# A nanobody against a Mogibacterium ImmA/IrrE family metallo-endopeptidase

Target sequence: MTRYEKLLAEYEDRVSVYERPSLIDGFIIDDCILINTHLTESEKLCILAEELGHYETSVGDLTFLDSIPKLKQEYRARKWGIEKICPYSTIQTAISNGCSNVYELSEELDLSVNFLNEALRYYNFI

Starting nanobody: QVQLQESGGGSVQAGGSLRLSCVASGSTDSIDFLDWYRQAPGKQRELVAGIFGGGGTYYGDFVKGRFTISRDNAKNTVYLQMDSLKPEDTAVYYCAADTEDSTSEDDYYWGHGTQVTVSS

The site centres on a target helix bearing Ile68, Leu71 and Tyr75 alongside positively charged Lys72, Arg76 and Lys79. The nanobody meets the charges with Asp32, Asp35, Asp98 and Glu100, and packs against the helix through Phe33, Leu47, Phe52 and Tyr58. Numbering is sequential along each chain.

All structures and outcomes here are computed predictions, untested by experiment. Each mutant is compared with its parent, the best design so far, and every swap is in the nanobody.

## The loops facing Lys72, Tyr75 and Arg76

With proline in place of Asp98 and arginine in place of Thr103, the mutant should bind far less tightly than the parent. No reliable pose emerges. Asp98's salt bridges to target Lys72 and Arg76 are forfeited, and the added positive charge may suit this basic surface poorly.

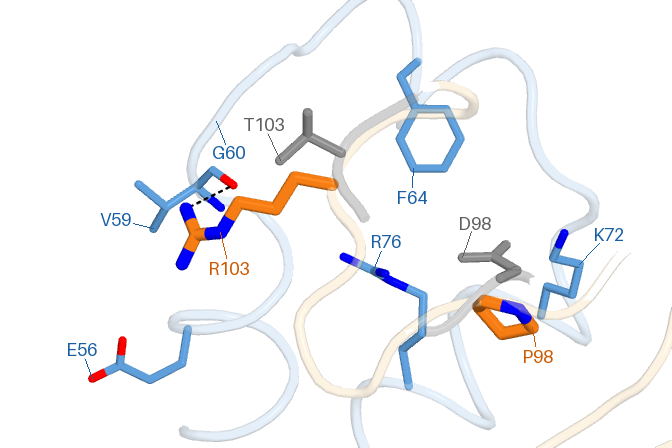
Proline 98 and arginine 103 near target Val59, Lys72 and Arg76, with old side chains gray, new ones orange and target residues blue. In every panel, a dashed line is a polar contact in that particular model; the description keeps to bonds found in a majority of the models.

Think of isoleucine in place of Phe52 with glutamine in place of Gly53 as a predicted downgrade. The mutant cannot be placed with confidence. Losing the ring that lies against target Leu71 and Tyr75 could matter, as could crowding at position 53.

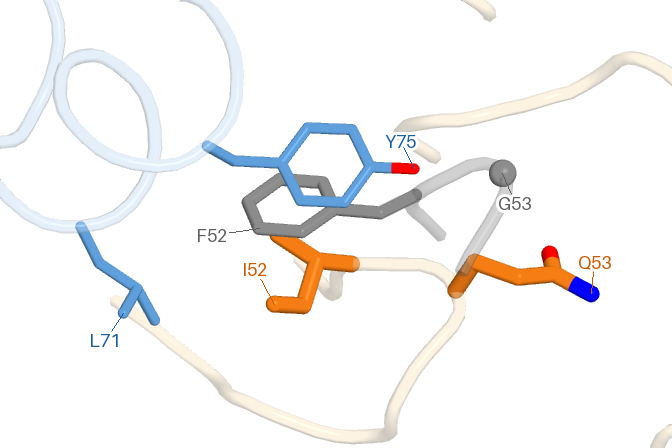
Isoleucine 52 and glutamine 53 with target Leu71 and Tyr75.

Leucine in place of Phe33 with serine in place of Phe52 leaves predicted binding about unchanged, and the parent stays. Leu33 keeps only Tyr75 of Phe33's target partners, Ser52 merely grazes the surface, and Asp32 loses its bridge to Arg76. The pose shifts, bringing nanobody Tyr37 and Leu47 against target Pro69, which may compensate.

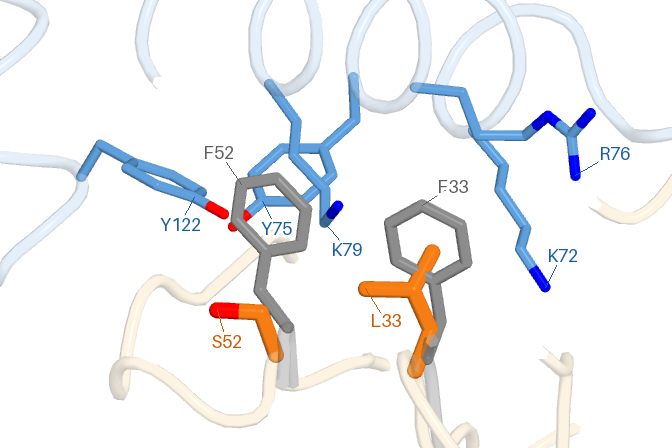
Leucine 33 and serine 52 near target Lys72, Tyr75 and Arg76, with the parent laid onto the new pose.

With glutamate in place of Phe33 and glycine in place of Tyr58, predicted binding falls far below the parent's. The pose becomes uncertain. Both rings pack against target Lys72, and Tyr58 also covers Ile68, so an extra acid apparently cannot make up for that lost surface.

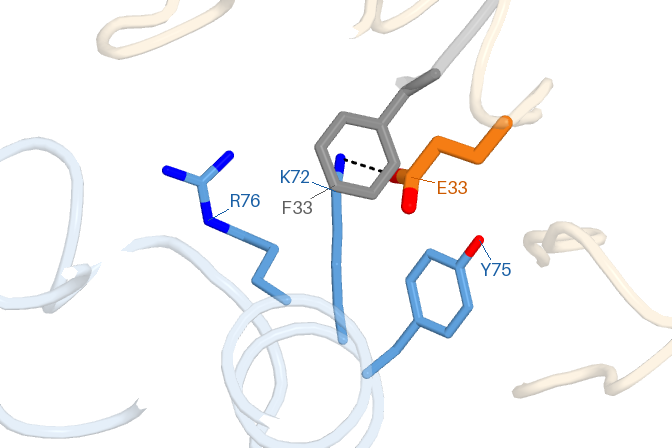
Glutamate 33 with target Lys72, Tyr75 and Arg76.

## CDR2 by Arg121 and CDR1 by Lys79

According to the prediction, aspartate in place of Gly54, arginine in place of Thr99 and glutamate in place of Asp101 together improve binding. This mutant becomes the parent. Asp54 packs against target Tyr75 and Arg121, which glycine only brushes, putting an acid beside a positive charge. Arg99 and Glu101 touch Arg76 lightly, and the backbone hydrogen bond to it passes from position 99 to Ser102. Nanobody Thr103 reaches Val59, while Phe33 retains only Lys72. No single swap can take the credit.

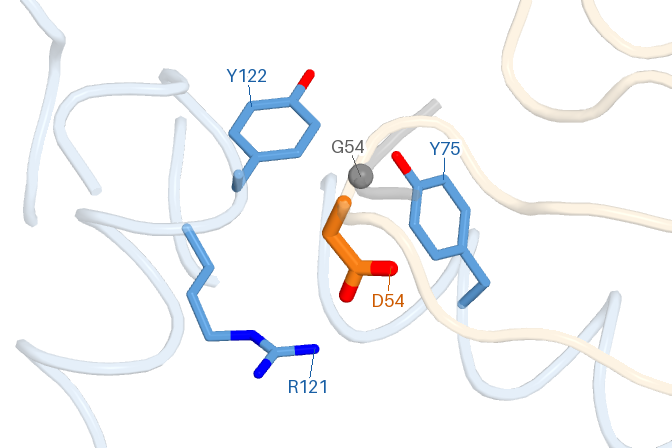
Aspartate 54 with target Tyr75, Arg121 and Tyr122.

When lysine goes in place of Asp32, valine in place of Phe33 and leucine in place of Asp54, the modelled complex is far weaker. It has no dependable pose. Two acids facing target bases disappear, and Lys32 would probably repel Arg76 and Lys79, the aspartate's salt-bridge partners.

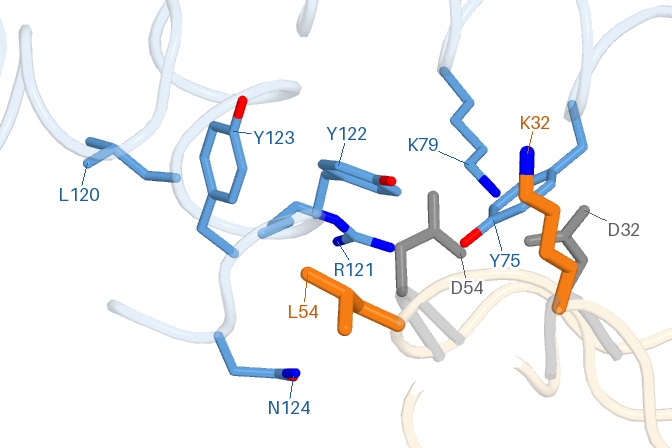
Lysine 32 and leucine 54 near target Tyr75, Lys79 and Arg121, with the mutant laid onto the parent's pose.

The mutant with leucine in place of Phe33 and glutamate in place of Asp54 should bind far less tightly. Its placement is unresolved. Leu33 was tolerated earlier in a different setting, so suspicion leans toward the longer acid fitting poorly by target Tyr75 and Arg121.

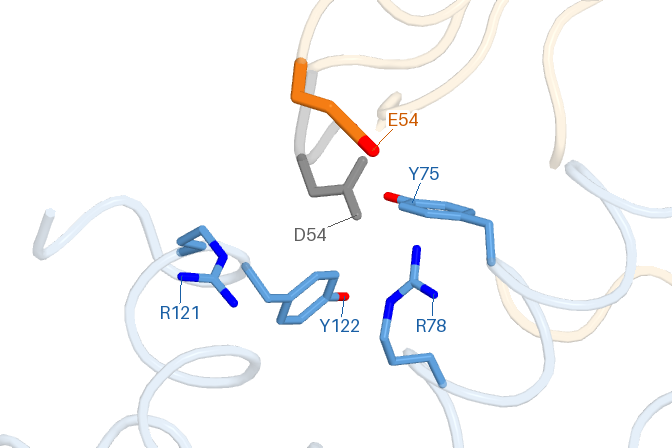
Glutamate 54 with target Tyr75, Arg78 and Arg121.

Serine in place of Asp32 with valine in place of Asp98 counts as a large predicted downgrade. No convincing complex forms. Both aspartates pair with target Arg76, and Asp32 also with Lys79, so lost charge pairing is a likely cause.

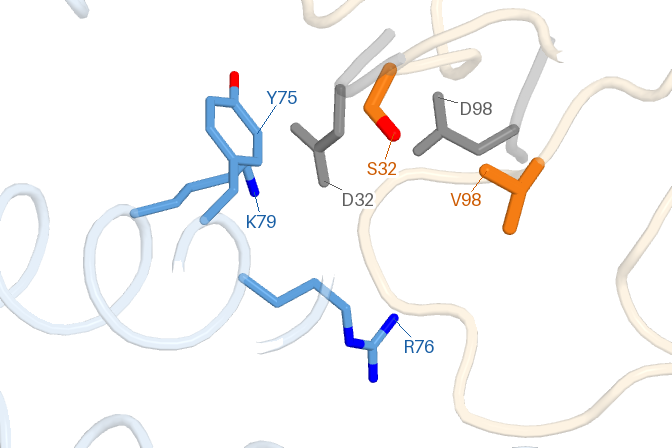
Serine 32 and valine 98 with target Tyr75, Arg76 and Lys79.

Phenylalanine in place of Gly53 with asparagine in place of Asp54 greatly weakens predicted binding. The model settles on no pose. Asparagine keeps the aspartate's shape without its charge, while the ring may crowd target Tyr75 and Asn124.

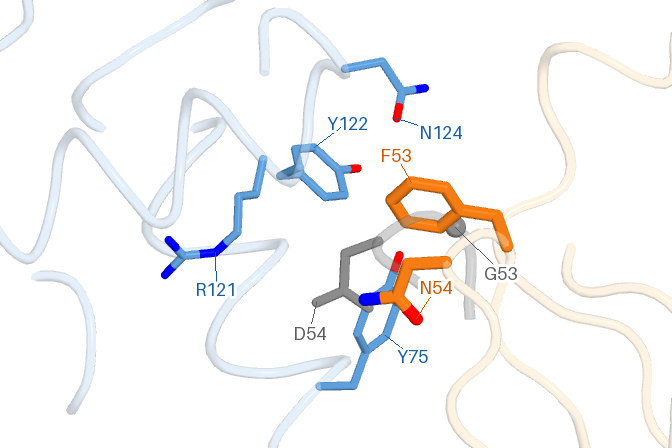
Phenylalanine 53 and asparagine 54 with target Tyr75, Arg121 and Asn124.

With tryptophan in place of Asp32 and glutamate in place of Ser102, the mutant badly underperforms the parent in the prediction. The binding mode is unclear. A bulky neutral ring cannot reproduce the salt bridges to target Arg76 and Lys79, and an acid elsewhere seemingly offers no rescue.

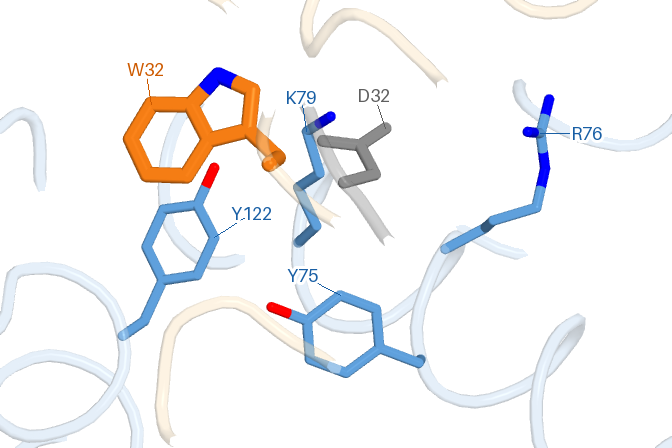
Tryptophan 32 with target Tyr75, Arg76 and Lys79.

## CDR3 near Thr57 and Val59

The prediction has methionine in place of Phe33, arginine in place of Ser102 and methionine in place of Thr103 binding worse than the parent. Met33 spreads over target Lys72, Tyr75 and Arg76, and Arg102 reaches Thr57 and Val59, but Met103 finds no stable partner. Arg76 loses both Ser102's hydrogen bond and Asp32's salt bridge, which may outweigh the added packing.

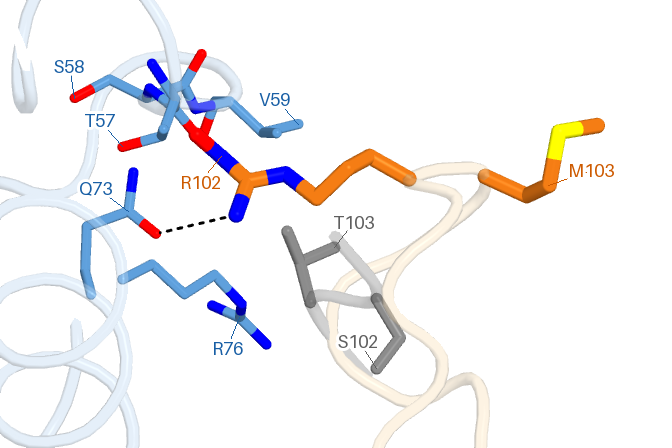
Arginine 102 and methionine 103 near target Thr57, Val59 and Arg76, with the parent laid onto the new pose.

With glutamate in place of Asp54 and histidine in place of Thr103, the computed complex is far weaker. No trustworthy pose remains. Glu54 recurs in a large loss, strengthening the case against it, though histidine could also disturb the contact with target Val59.

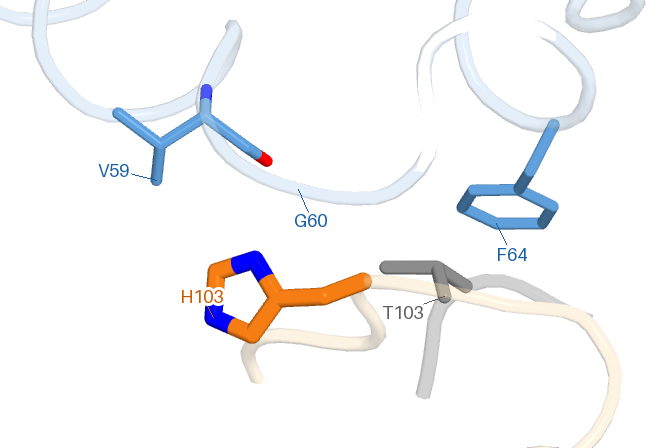
Histidine 103 with target Val59, Gly60 and Phe64.

The mutant with proline in place of Asp98 and tryptophan in place of Thr103 should bind more tightly, and it becomes the parent. Where threonine meets only target Val59, Trp103 also packs against Lys72, Gln73 and Arg76 and hydrogen-bonds to the Thr57 backbone. That broad contact plausibly outweighs losing Asp98's bridge to Arg76 and Tyr108's hydrogen bond to Lys72. Pro98 also appeared in the first mutant, so its partner swap or the changed parent seems decisive.

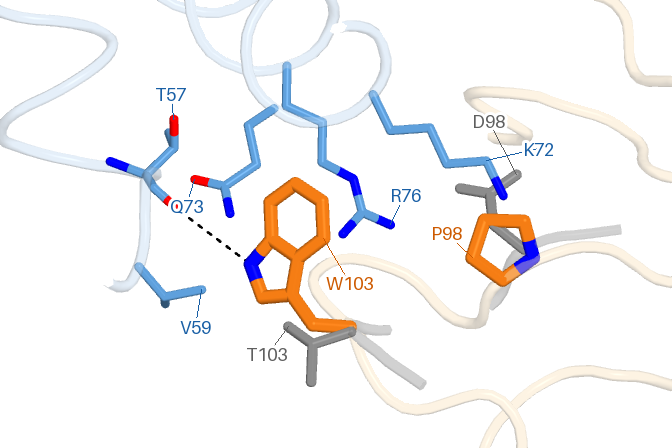
Tryptophan 103 and proline 98 with target Thr57, Val59, Lys72, Gln73 and Arg76.

Think of asparagine in place of Ser30 with valine in place of Gly53 as an expected downgrade. Position 30 still just brushes target Lys79, and Val53 only skims Tyr75, Tyr122 and Asn124. These contacts do not explain the loss; CDR2 may need glycine's backbone freedom.

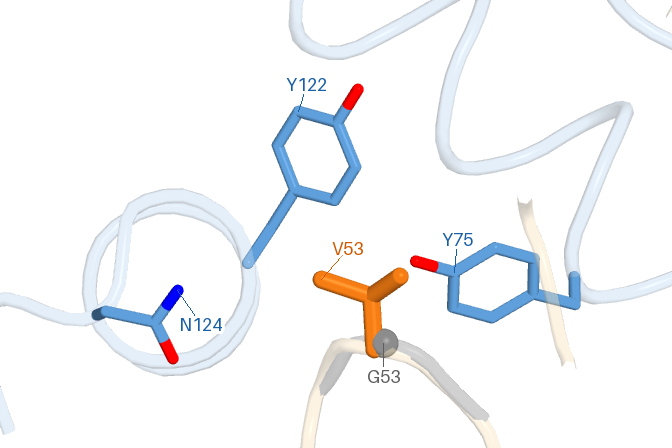
Valine 53 with target Tyr75, Tyr122 and Asn124.

Threonine in place of Ser102 with tyrosine in place of Trp103 leaves modelled binding much the same, so the parent is kept. Thr102 preserves the backbone hydrogen bond to target Arg76, and Arg99 adds another. Tyr103 packs against the same residues as tryptophan without bonding to Thr57, suggesting that aromatic coverage matters more than that bond.

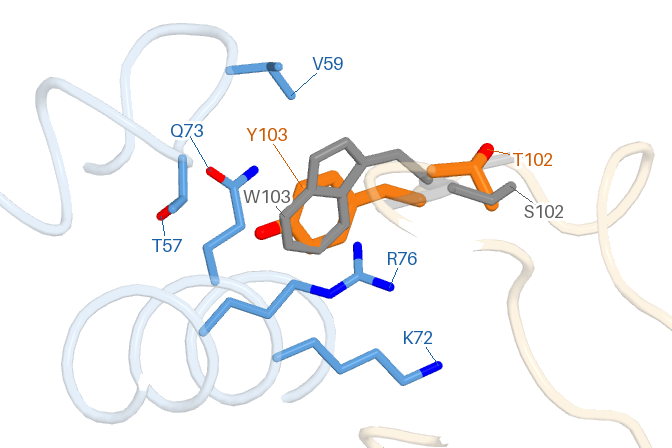
Tyrosine 103 and threonine 102 with target Thr57, Val59, Lys72, Gln73 and Arg76.

## The CDR3 flank and the neighbouring loops

With aspartate in place of Ser104 and asparagine in place of Tyr108, predicted binding outperforms the parent's, and both swaps are carried forward. Neither new residue contacts the target steadily, though Arg99 gains a backbone hydrogen bond to target Arg76. The benefit may be indirect, through loop shape or added negative charge.

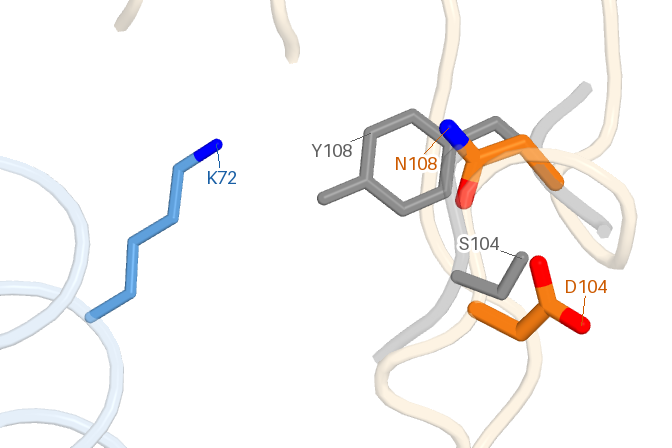
Aspartate 104 and asparagine 108 with target Lys72.

According to the prediction, the mutant with glutamate in place of Asp32 and valine in place of Phe33 binds far worse. Despite keeping its charge, Glu32 loses the bridges to target Arg76 and Lys79, and Val33 leaves Lys72. Trp103 also parts from Thr57, Val59 and Gln73, suggesting that CDR1 helps seat CDR3.

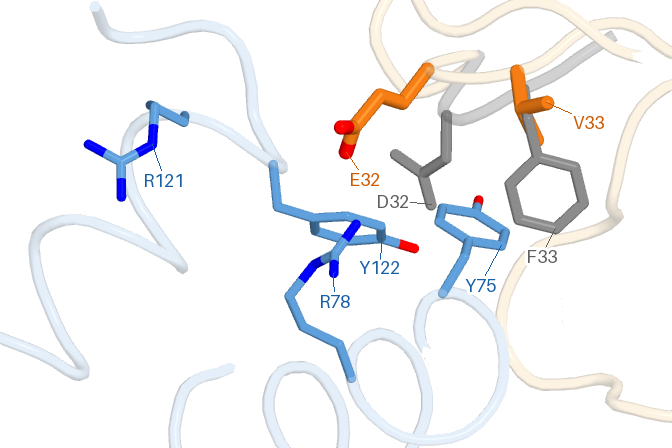
Glutamate 32 and valine 33 near target Tyr75, Arg78 and Arg121, with the parent laid onto the new pose.

When tyrosine goes in place of Gly53 and arginine in place of Trp103, the predicted complex is far weaker. Tyr53 packs against target Asn124, and Arg103 hydrogen-bonds to the Glu56 and Thr57 backbones. But position 103 gives up Lys72, Gln73 and Arg76, and Arg99 loses its hydrogen bond. The new contacts seem a poor exchange for the ring.

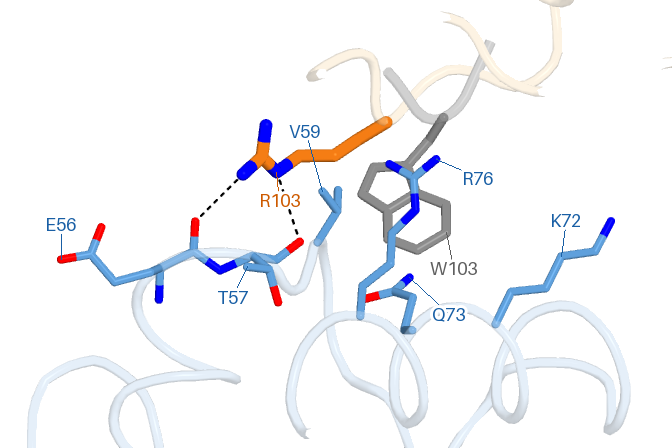
Arginine 103 with target Glu56, Thr57, Val59, Lys72, Gln73 and Arg76.

## The whole interface

The best design carries Asp54, Pro98, Arg99, Glu101, Trp103, Asp104 and Asn108. It has a confidently modelled interface and is predicted to bind far better than the starting nanobody.

Final sequence: QVQLQESGGGSVQAGGSLRLSCVASGSTDSIDFLDWYRQAPGKQRELVAGIFGDGGTYYGDFVKGRFTISRDNAKNTVYLQMDSLKPEDTAVYYCAAPREESWDEDDNYWGHGTQVTVSS

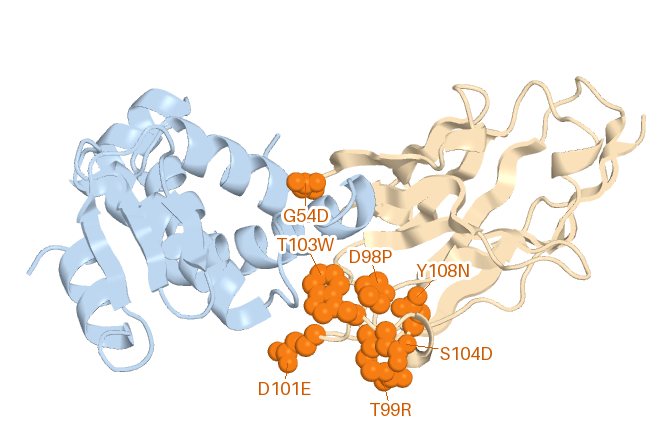
The final complex, with the target pale blue, the nanobody pale orange and side chains that differ from the start as orange spheres.

The predictions favor short acids facing the target's positive charges. In this design, Asp32 bridges to Arg76 and Lys79, Asp35 to Lys72, and Asp54 to Arg78 while packing against Tyr75 and Arg121. Asp98 is dispensable when Trp103 comes in.

They also favor a large aromatic, tryptophan or tyrosine, at nanobody position 103, covering target Val59, Lys72, Gln73 and Arg76, with backbone hydrogen bonds from positions 99 and 102 to Arg76. Nanobody Phe33, Leu47, Phe52 and Tyr58 supply hydrophobic packing along Ile68, Leu71, Lys72 and Tyr75, although smaller residues at 33 and 52 are tolerated together in a shifted pose.

The swaps to avoid are any replacement of Asp32 or Asp54, even by glutamate, a side chain at Gly53, and arginine at 103. Every mutant carrying one has weaker predicted binding, but each also carries another swap, so these cautions rest on recurring patterns.